Researcher: The target is a bacterial methylated-DNA--[protein]-cysteine S-methyltransferase: MRQKLTPFQKAVYAATMEIPLGETRSYAWIARRIGSPKSSRAVGNALNKNPYAPFVPCHRVISSDGSLGGFRGGLVKKLRLLKQERKFSRAKKSMVVSR

The starting nanobody, numbered sequentially along its chain, is: QVQLQESGGGLVQPGSSLRLSCAASGFTFDDDMNHWVRQAPGKGPEWVSIIIPALGLINYATSVKGRFSISRDNPSKTLYLQMNSLRPEDSAVYYCARSRPGSNVTPYGNLYFDYRGQGTQVTVSS

In silico complex, binder last:
């Protein structure tokens, strides 16, 4: 019933899943990671269409200059998610490291 | 309609392993997100893990990453959670759940799912 994801979309979402909680990466980083380094705009479009947010954490992808870029749910929600994750990351790093 | 039934919980000592199962009956979509969520006494629900079969993608809450493993048997539509190196803080009722793409479910607040089971109790006690 639902539309199938393209191979490009799947690659973008898989690379996005690699970004640790509490960290961010650029659209260009995603493009390079998936082997299509000139595709930063297309990466942004794929992330804007992400129906699995925030479990596929597209909110962790920002512009190379550090600005938030876009976000399907709005920049206020993006900022809130990033702040929440940084709080959890600071609290959880000692537990993760001790594994 | 879709019905989910968890099993495999029990009382174990710290360091032990358990494997939880979630049997589904009724129609499910292949692109649904499949979750484990847990709730300890006196606490709100905590998201644990997701598998998205359409993408072959898996993620975990930081508190369980490296110790828990989610999987799914696609023919039987059975969801599993392998829990290793169990700790007292893992004690909770564990629920499997489904959500559709585009839903408002988040690991940080909204844990309303289209479908959720009754849960299975896991107790880790020294």
């Amino acid at each position: 019933m639902r539309q199938k994801l393209t191979p490009f979309q799947k690659a973008v979402y898989a690379a996005t899943m690699e970004i640790p909680l509490g960290e961010t990466r650029s659209y260009a980083w995603i493009a390079r990671r998936i082997g299509s380094p000139k595709s930063s705009r297309a990466v942004g479009n794929a992330l804007n269409k992400n129906p699995y947010a925030p479990f596929v954490p597209c909110h962790r992808v920002i512009s190379s200059d550090g600005s938030l870029g876009g976000f399907r749910g709005g920049l206020v929600k993006k900022l809130r998610l990033l702040k929440q994750e940084r709080k959890f990351s600071r609290a959880k790093k000692s537990m993760v490291v001790s594994r | 309609q879709v019905q989910l039934q968890e099993s495999g919980g029990g009382l174990v000592q710290p360091g032990s392993s358990l494997r939880l199962s979630c049997a589904a009956s009724g129609f499910t979509f292949d692109d649904d997100m499949n979750h484990w969520v847990r709730q300890a006494p006196g606490k709100g629900p905590e998201w644990v893990s997701i598998i998205i079969p359409a993408l072959g993608l898996i993620n975990y809450a930081t508190s369980v990453k490296g110790r828990f493993s989610i999987s799914r048997d696609n023919p039987s539509k059975t969801l599993y959670l392998q829990m290793n190196s169990l700790r007292p803080e893992d004690s909770a009722v564990y629920y499997c759940a489904r959500s559709r793409p585009g839903s408002n479910v988040t690991p940080y607040g909204n844990l309303y799912f289209d479908y959720r089971g009754q849960g299975t109790q896991v107790t880790v006690s020294s």

Modeller: All structures and binding outcomes here are computed predictions, and none has been measured.

Researcher: Take the binder mutations P107->V and Y108->M together. Stronger binder, weaker binder, or no change?

Modeller: Weaker, by prediction. In the starting CDR3, P107 rests against target P54 and F55, while Y108 lies against target L81, Q84, E85 and F88 and hydrogen-bonds to E85. The variant has no reliable pose, and either mutation could be responsible.

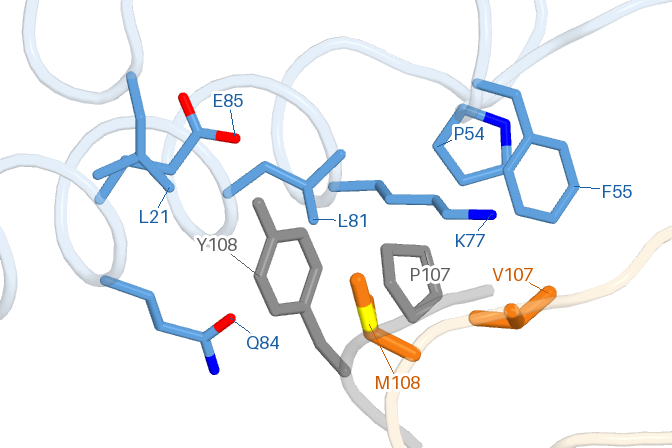
P107->V and Y108->M, with old side chains gray, new ones orange, and target residues including P54, F55 and E85 blue. Throughout, dashed lines are the polar contacts of just the one model drawn; the text counts only contacts that most of the models share.

Researcher: Would Y108->L alone hurt how the starting design sticks?

Modeller: Yes, it's predicted to hurt. Leucine stays hydrophobic but lacks tyrosine's ring and the hydroxyl that can bond to target E85. Those may matter in this design, though the leucine's placement is uncertain.

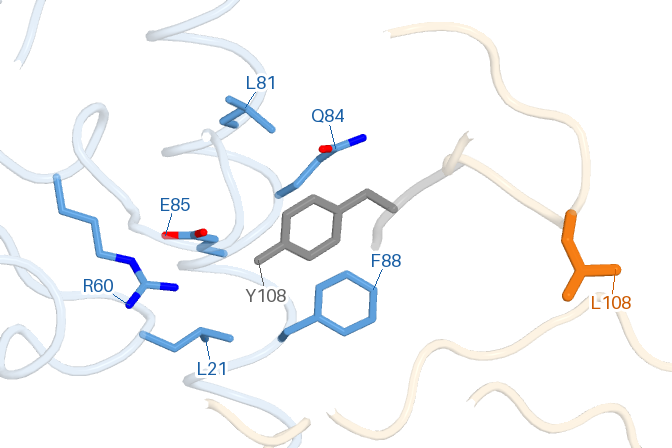
Y108->L, overlaid on the earlier pose, near target L81, Q84, E85 and F88.

Researcher: Does binding rise after P101->F?

Modeller: No, predicted binding falls. This CDR3 proline fits against target R2, P51 and Y52. Phenylalanine adds bulk and frees the backbone, which may spoil that fit, but its own contacts are unresolved.

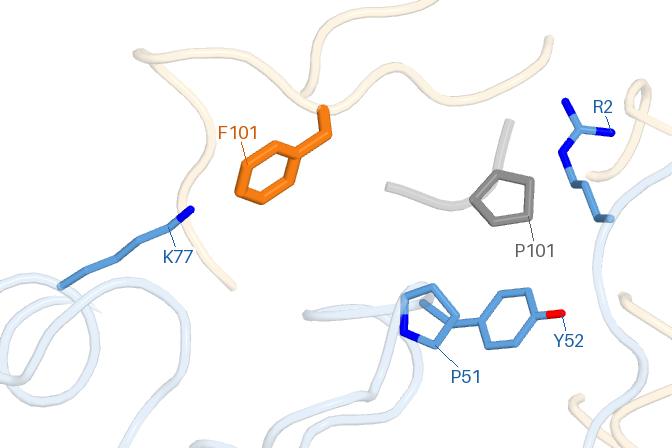
P101->F, overlaid on the earlier pose, near target R2, P51 and Y52.

Researcher: Suppose G102->A is introduced. What happens to binding?

Modeller: It is expected to weaken. The binder's G102 makes a backbone-to-backbone hydrogen bond with target P51. Alanine could make that bond too, so perhaps the loop prefers glycine's small size or backbone angles. No dependable pose confirms this.

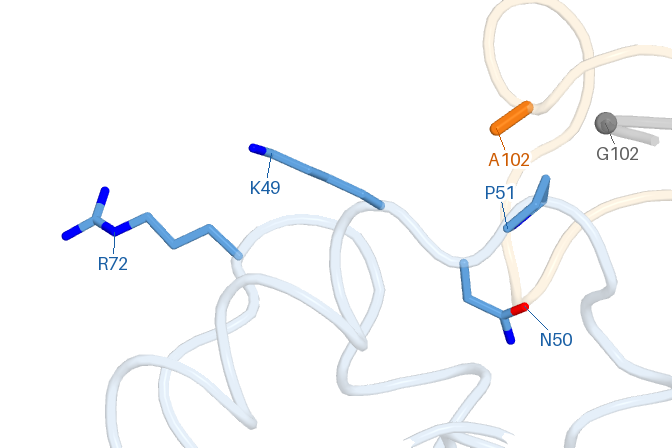
G102->A beside target K49, N50 and P51.

Researcher: Is the variant with P101->G and Y108->T a stronger binder?

Modeller: No, it's modelled as weaker. It gives up both the proline ring by target P51 and Y52 and the long aromatic reaching target E85. Smaller side chains plausibly cover less of each patch, but where they settle is unclear.

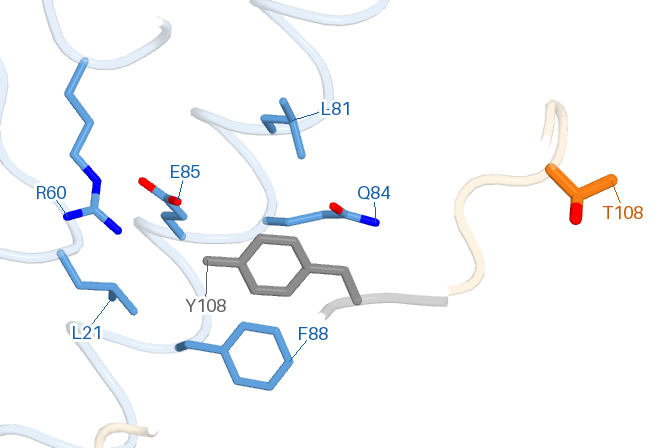
Y108->T, overlaid on the earlier pose, near target L81, Q84 and E85.

Researcher: True or false: F29->D with L55->I makes a weaker binder.

Modeller: True, predicted binding weakens. F29 in CDR1 touches target R2, and L55 in CDR2 nestles among target L5, K10, Y13 and Y52. Aspartate could in principle pair with arginine, and isoleucine only moves a branch, yet together they yield no trustworthy pose.

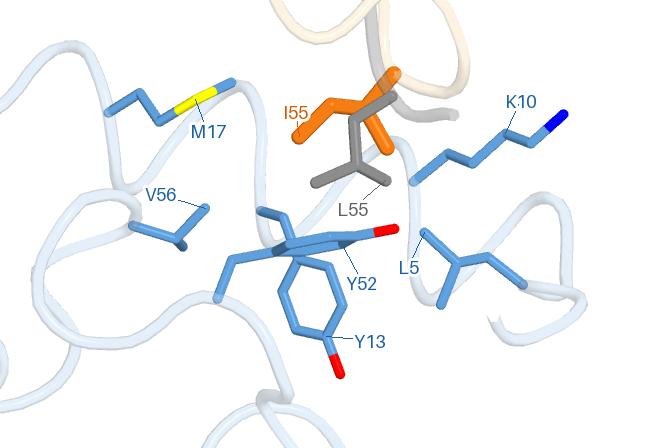
L55->I among target L5, K10, Y13 and Y52.

Researcher: Where does H35->F with Y108->F belong: stronger, weaker, or unchanged?

Modeller: Weaker, as computed. H35 in CDR1 contacts target F55, and binder Y108 bonds to target E85. Both mutations keep a ring while removing hydrogen-bonding groups, so aromatic character alone may not suffice. The new contacts can't be assigned.

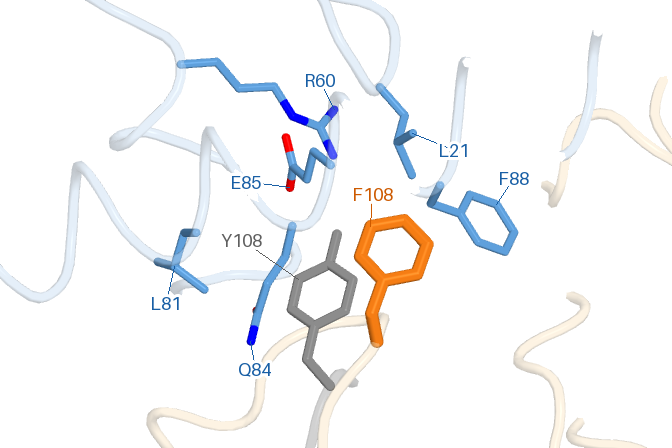
Y108->F near target R60, L81 and E85.

Researcher: Would I52->P with Y108->F hurt binding?

Modeller: Yes, it's predicted to hurt a great deal. The binder's I52 leans on the target's Y52. Proline there might distort the CDR2 backbone, on top of the lost hydroxyl at binder position 108, though no firm pose shows it. The starting sequence remains the best design so far.

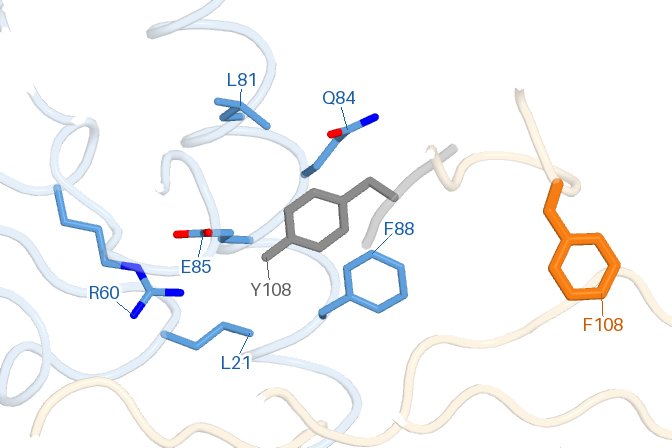
Y108->F, overlaid on the earlier pose, near target Q84, E85 and F88.

Researcher: Does binding rise after N59->I?

Modeller: No, it stays about flat in the prediction. N59 in CDR2 touches target M17 and hydrogen-bonds to the backbone of target F55. Isoleucine instead meets target F55 and V97. The pose shifts, separating binder L55 from target K10 and binder L57 from target A14. Gains and losses seem to cancel, and the mutation isn't kept.

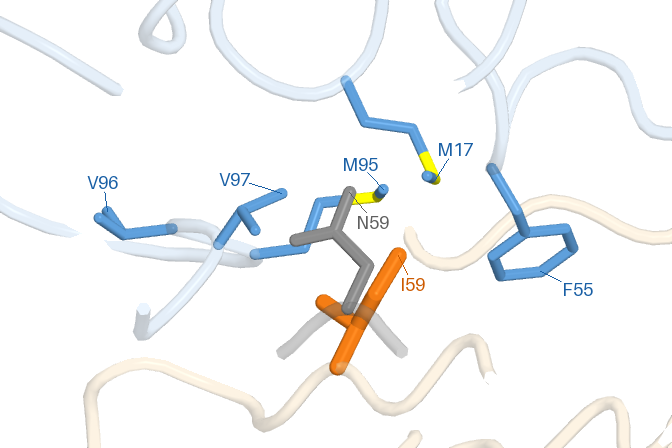
N59->I with target M17, F55 and V97.

Researcher: Suppose the next step brings in N34->E and T106->S. What happens?

Modeller: Binding is expected to improve. Position 34 in CDR1 has no steady target contact before or after, and position 106 in CDR3 touches target P54 either way. The contacts don't explain the gain or say which mutation supplies it. Both carry forward into the best design so far.

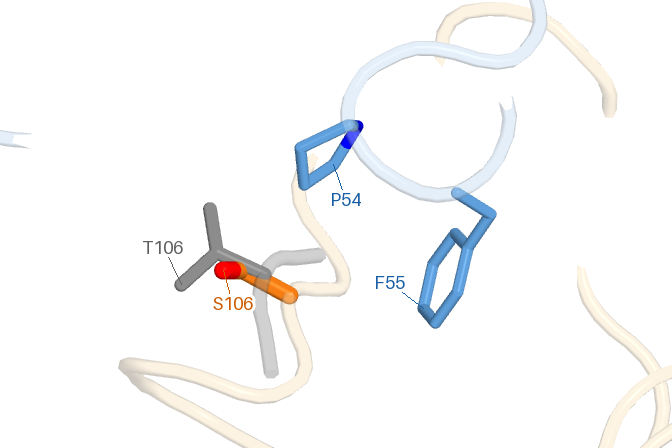
T106->S beside target P54 and F55.

Researcher: Is that design a stronger binder with P101->L and S106->T?

Modeller: No, it's predicted to be far weaker, with no credible pose. The binder loses its proline against target R2, P51 and Y52, and returns to threonine beside target P54. Leucine may fail to hold the loop's shape, but the reversal could contribute too.

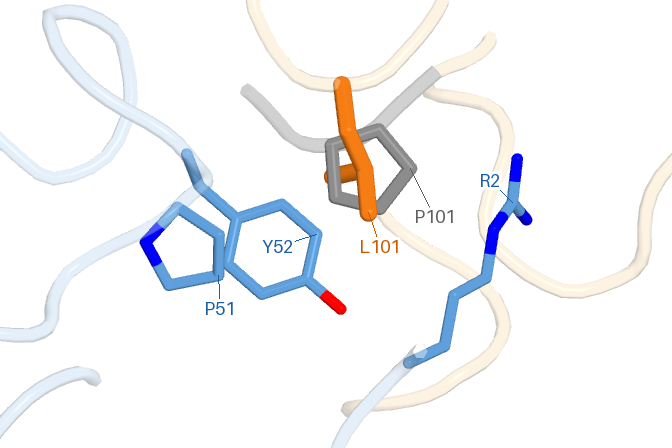
P101->L with target R2, P51 and Y52.

Researcher: True or false: G102->R with Y108->A weakens binding.

Modeller: True, it becomes weaker in the model. Binder R102 keeps the backbone bond to target P51, but A108 only grazes target L81, losing tyrosine's contacts with E85 and F88. The pose shifts: binder F29 gains contact with target R2 and binder D32 forms a salt bridge to it, while binder V105 and P107 leave target F55. The gains apparently don't cover the losses.

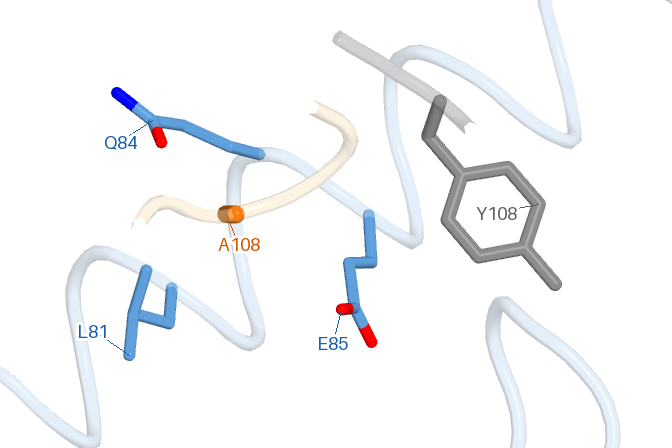
Y108->A near target L81, Q84 and E85, with the old binder overlaid on the new pose.

Researcher: Sort P107->N with Y108->R: stronger, weaker, or no change?

Modeller: Predicted weaker. The old pair covers target P54, F55, L81, E85 and F88, while neither new residue holds a steady contact. Arginine might look like a partner for target E85, but this largely hydrophobic surface probably suits two such polar side chains poorly.

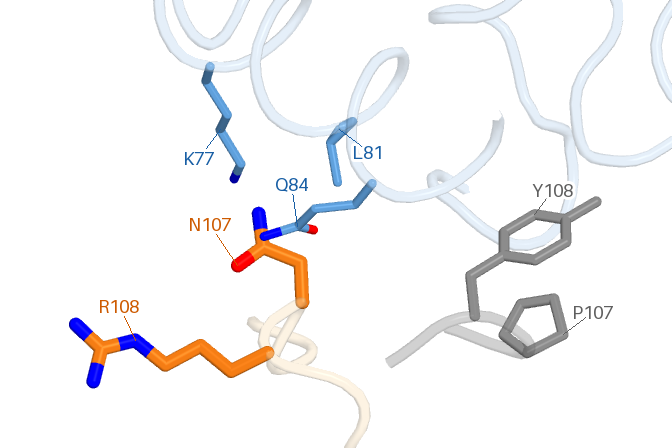
P107->N and Y108->R near target K77, L81 and Q84, with the old binder overlaid on the new pose.

Researcher: Would P101->V with Y108->K hurt how the binder sticks?

Modeller: Yes, it's predicted to hurt badly. CDR3 loses both the proline against target R2, P51 and Y52 and the tyrosine against target L81, E85 and F88. Valine may not hold the loop as proline does, and charged lysine may be a poor substitute for a ring, but the pose is too uncertain to tell.

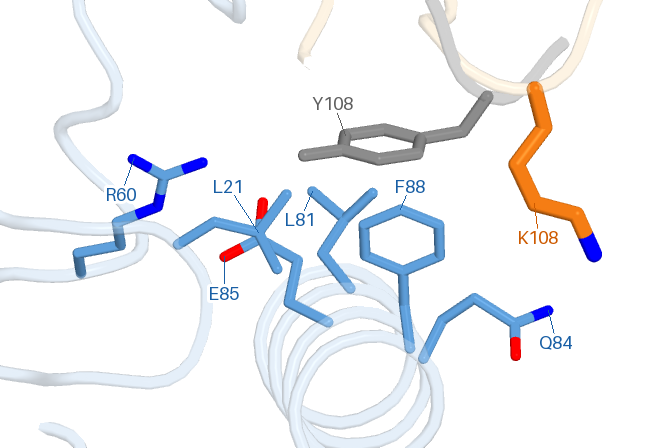
Y108->K near target L81, Q84, E85 and F88.

Researcher: Does binding rise after A54->G with S106->F?

Modeller: No, it's predicted to fall. In CDR2, glycine loses alanine's faint contact with target K10 and Y52. Binder F106 keeps target P54 and reaches target L81, but binder Y108 loses L81, suggesting that the rings compete. Binder N59 gains a bond to the target's F55 backbone, seemingly too little to compensate.

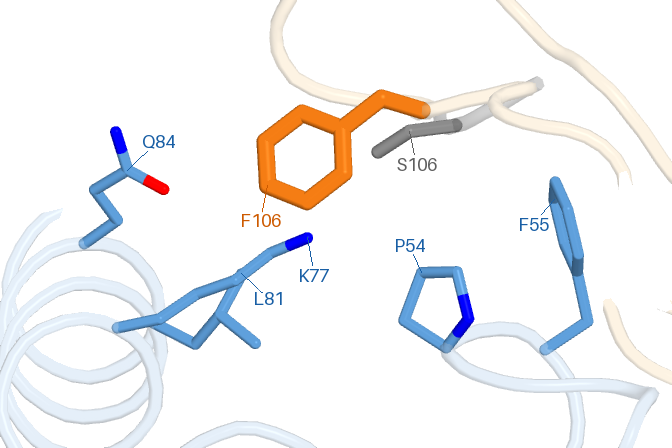
S106->F with target P54, F55 and L81.

Researcher: Suppose I58->A is introduced. What happens to binding?

Modeller: It is expected to improve. This CDR2 position only brushes target M17 with either side chain. The changes are next door: binder N59 gains the hydrogen bond to the target's F55 backbone, and binder L57 loses target Y13. A smaller residue may let this stretch settle differently. A58 joins E34 and S106 in the best design so far.

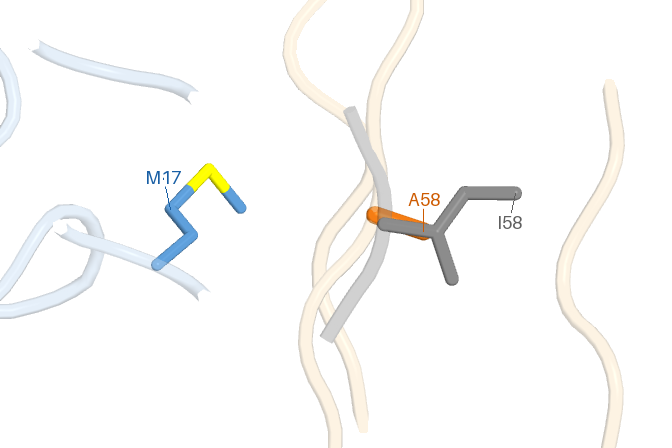
I58->A beside target M17.

Researcher: Is the variant with A58->T and Y108->L a stronger binder?

Modeller: No, it's predicted to bind about as well, and neither mutation is kept. Binder T58 still just skims target M17. Binder L108 loses the bond to target E85 but lies against target L21, Q84, E85 and F88, with a backbone hydrogen bond to Q84. Binder M33 gains target F55, while binder N59 loses target M17 and F55, and binder P107 leaves target P54. Leucine alone is unfavorable in the starting design, so its effect appears to depend on the surrounding sequence.

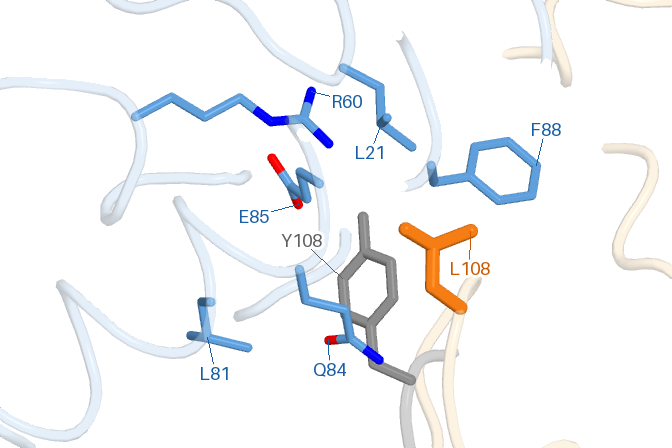
Y108->L among target L21, Q84, E85 and F88.

Researcher: True or false: A54->I with L57->S makes a weaker binder.

Modeller: False, it's computed to be stronger, and both mutations stay. Binder I54 sits against target L5 and K10, which alanine hardly reaches, while binder S57 keeps target M17 but gives up A14. Binder D31 gains a backbone hydrogen bond to target Y52, and binder M33 and I52 gain target F55 and M17, respectively. Binder D30 loses a salt bridge to target R2, and binder L55 loses target L5 and Y52. Fuller hydrophobic packing may explain the improvement, but neither mutation is tested alone.

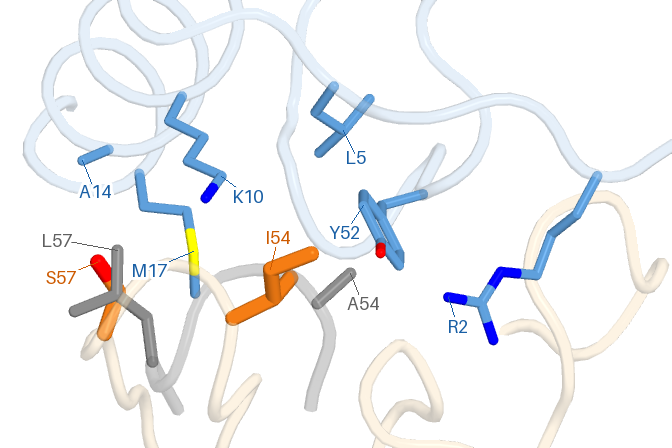
A54->I and L57->S with target L5, K10, A14 and M17.

Researcher: Which design is best overall?

Modeller: The one carrying N34->E, A54->I, L57->S, I58->A and T106->S. It has a confidently modelled interface and is predicted to bind far better than the start: QVQLQESGGGLVQPGSSLRLSCAASGFTFDDDMEHWVRQAPGKGPEWVSIIIPILGSANYATSVKGRFSISRDNPSKTLYLQMNSLRPEDSAVYYCARSRPGSNVSPYGNLYFDYRGQGTQVTVSS

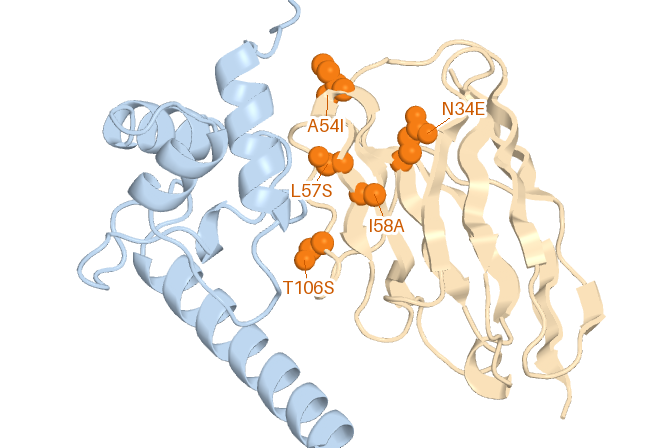
The whole final complex, with the target pale blue, the binder pale orange, and side chains that differ from the start as orange spheres.

Researcher: What does this target want from a binder?

Modeller: The predictions favor mostly hydrophobic cover for the target loop from P51 to F55. Binder M33, H35, W47, I50, V105 and P107 surround target F55, while binder M33, I52 and P101 meet target Y52. In CDR3, they favor proline at 101, glycine at 102 bonding to target P51, and probably a small residue at 106 and proline at 107. Tyrosine is the preferred residue at 108, where it finally lies against target L81, Q84 and E85 and hydrogen-bonds to target R60 and E85, although leucine is tolerated in one setting.

In CDR2, they favor aliphatic side chains at 54 and 55 against target L5, K10 and Y13, alongside small residues at 57 and 58. They argue against replacing binder P101 or G102 and, from paired mutations only, against proline at binder position 52, bulk at 106, and small or positively charged residues at 108.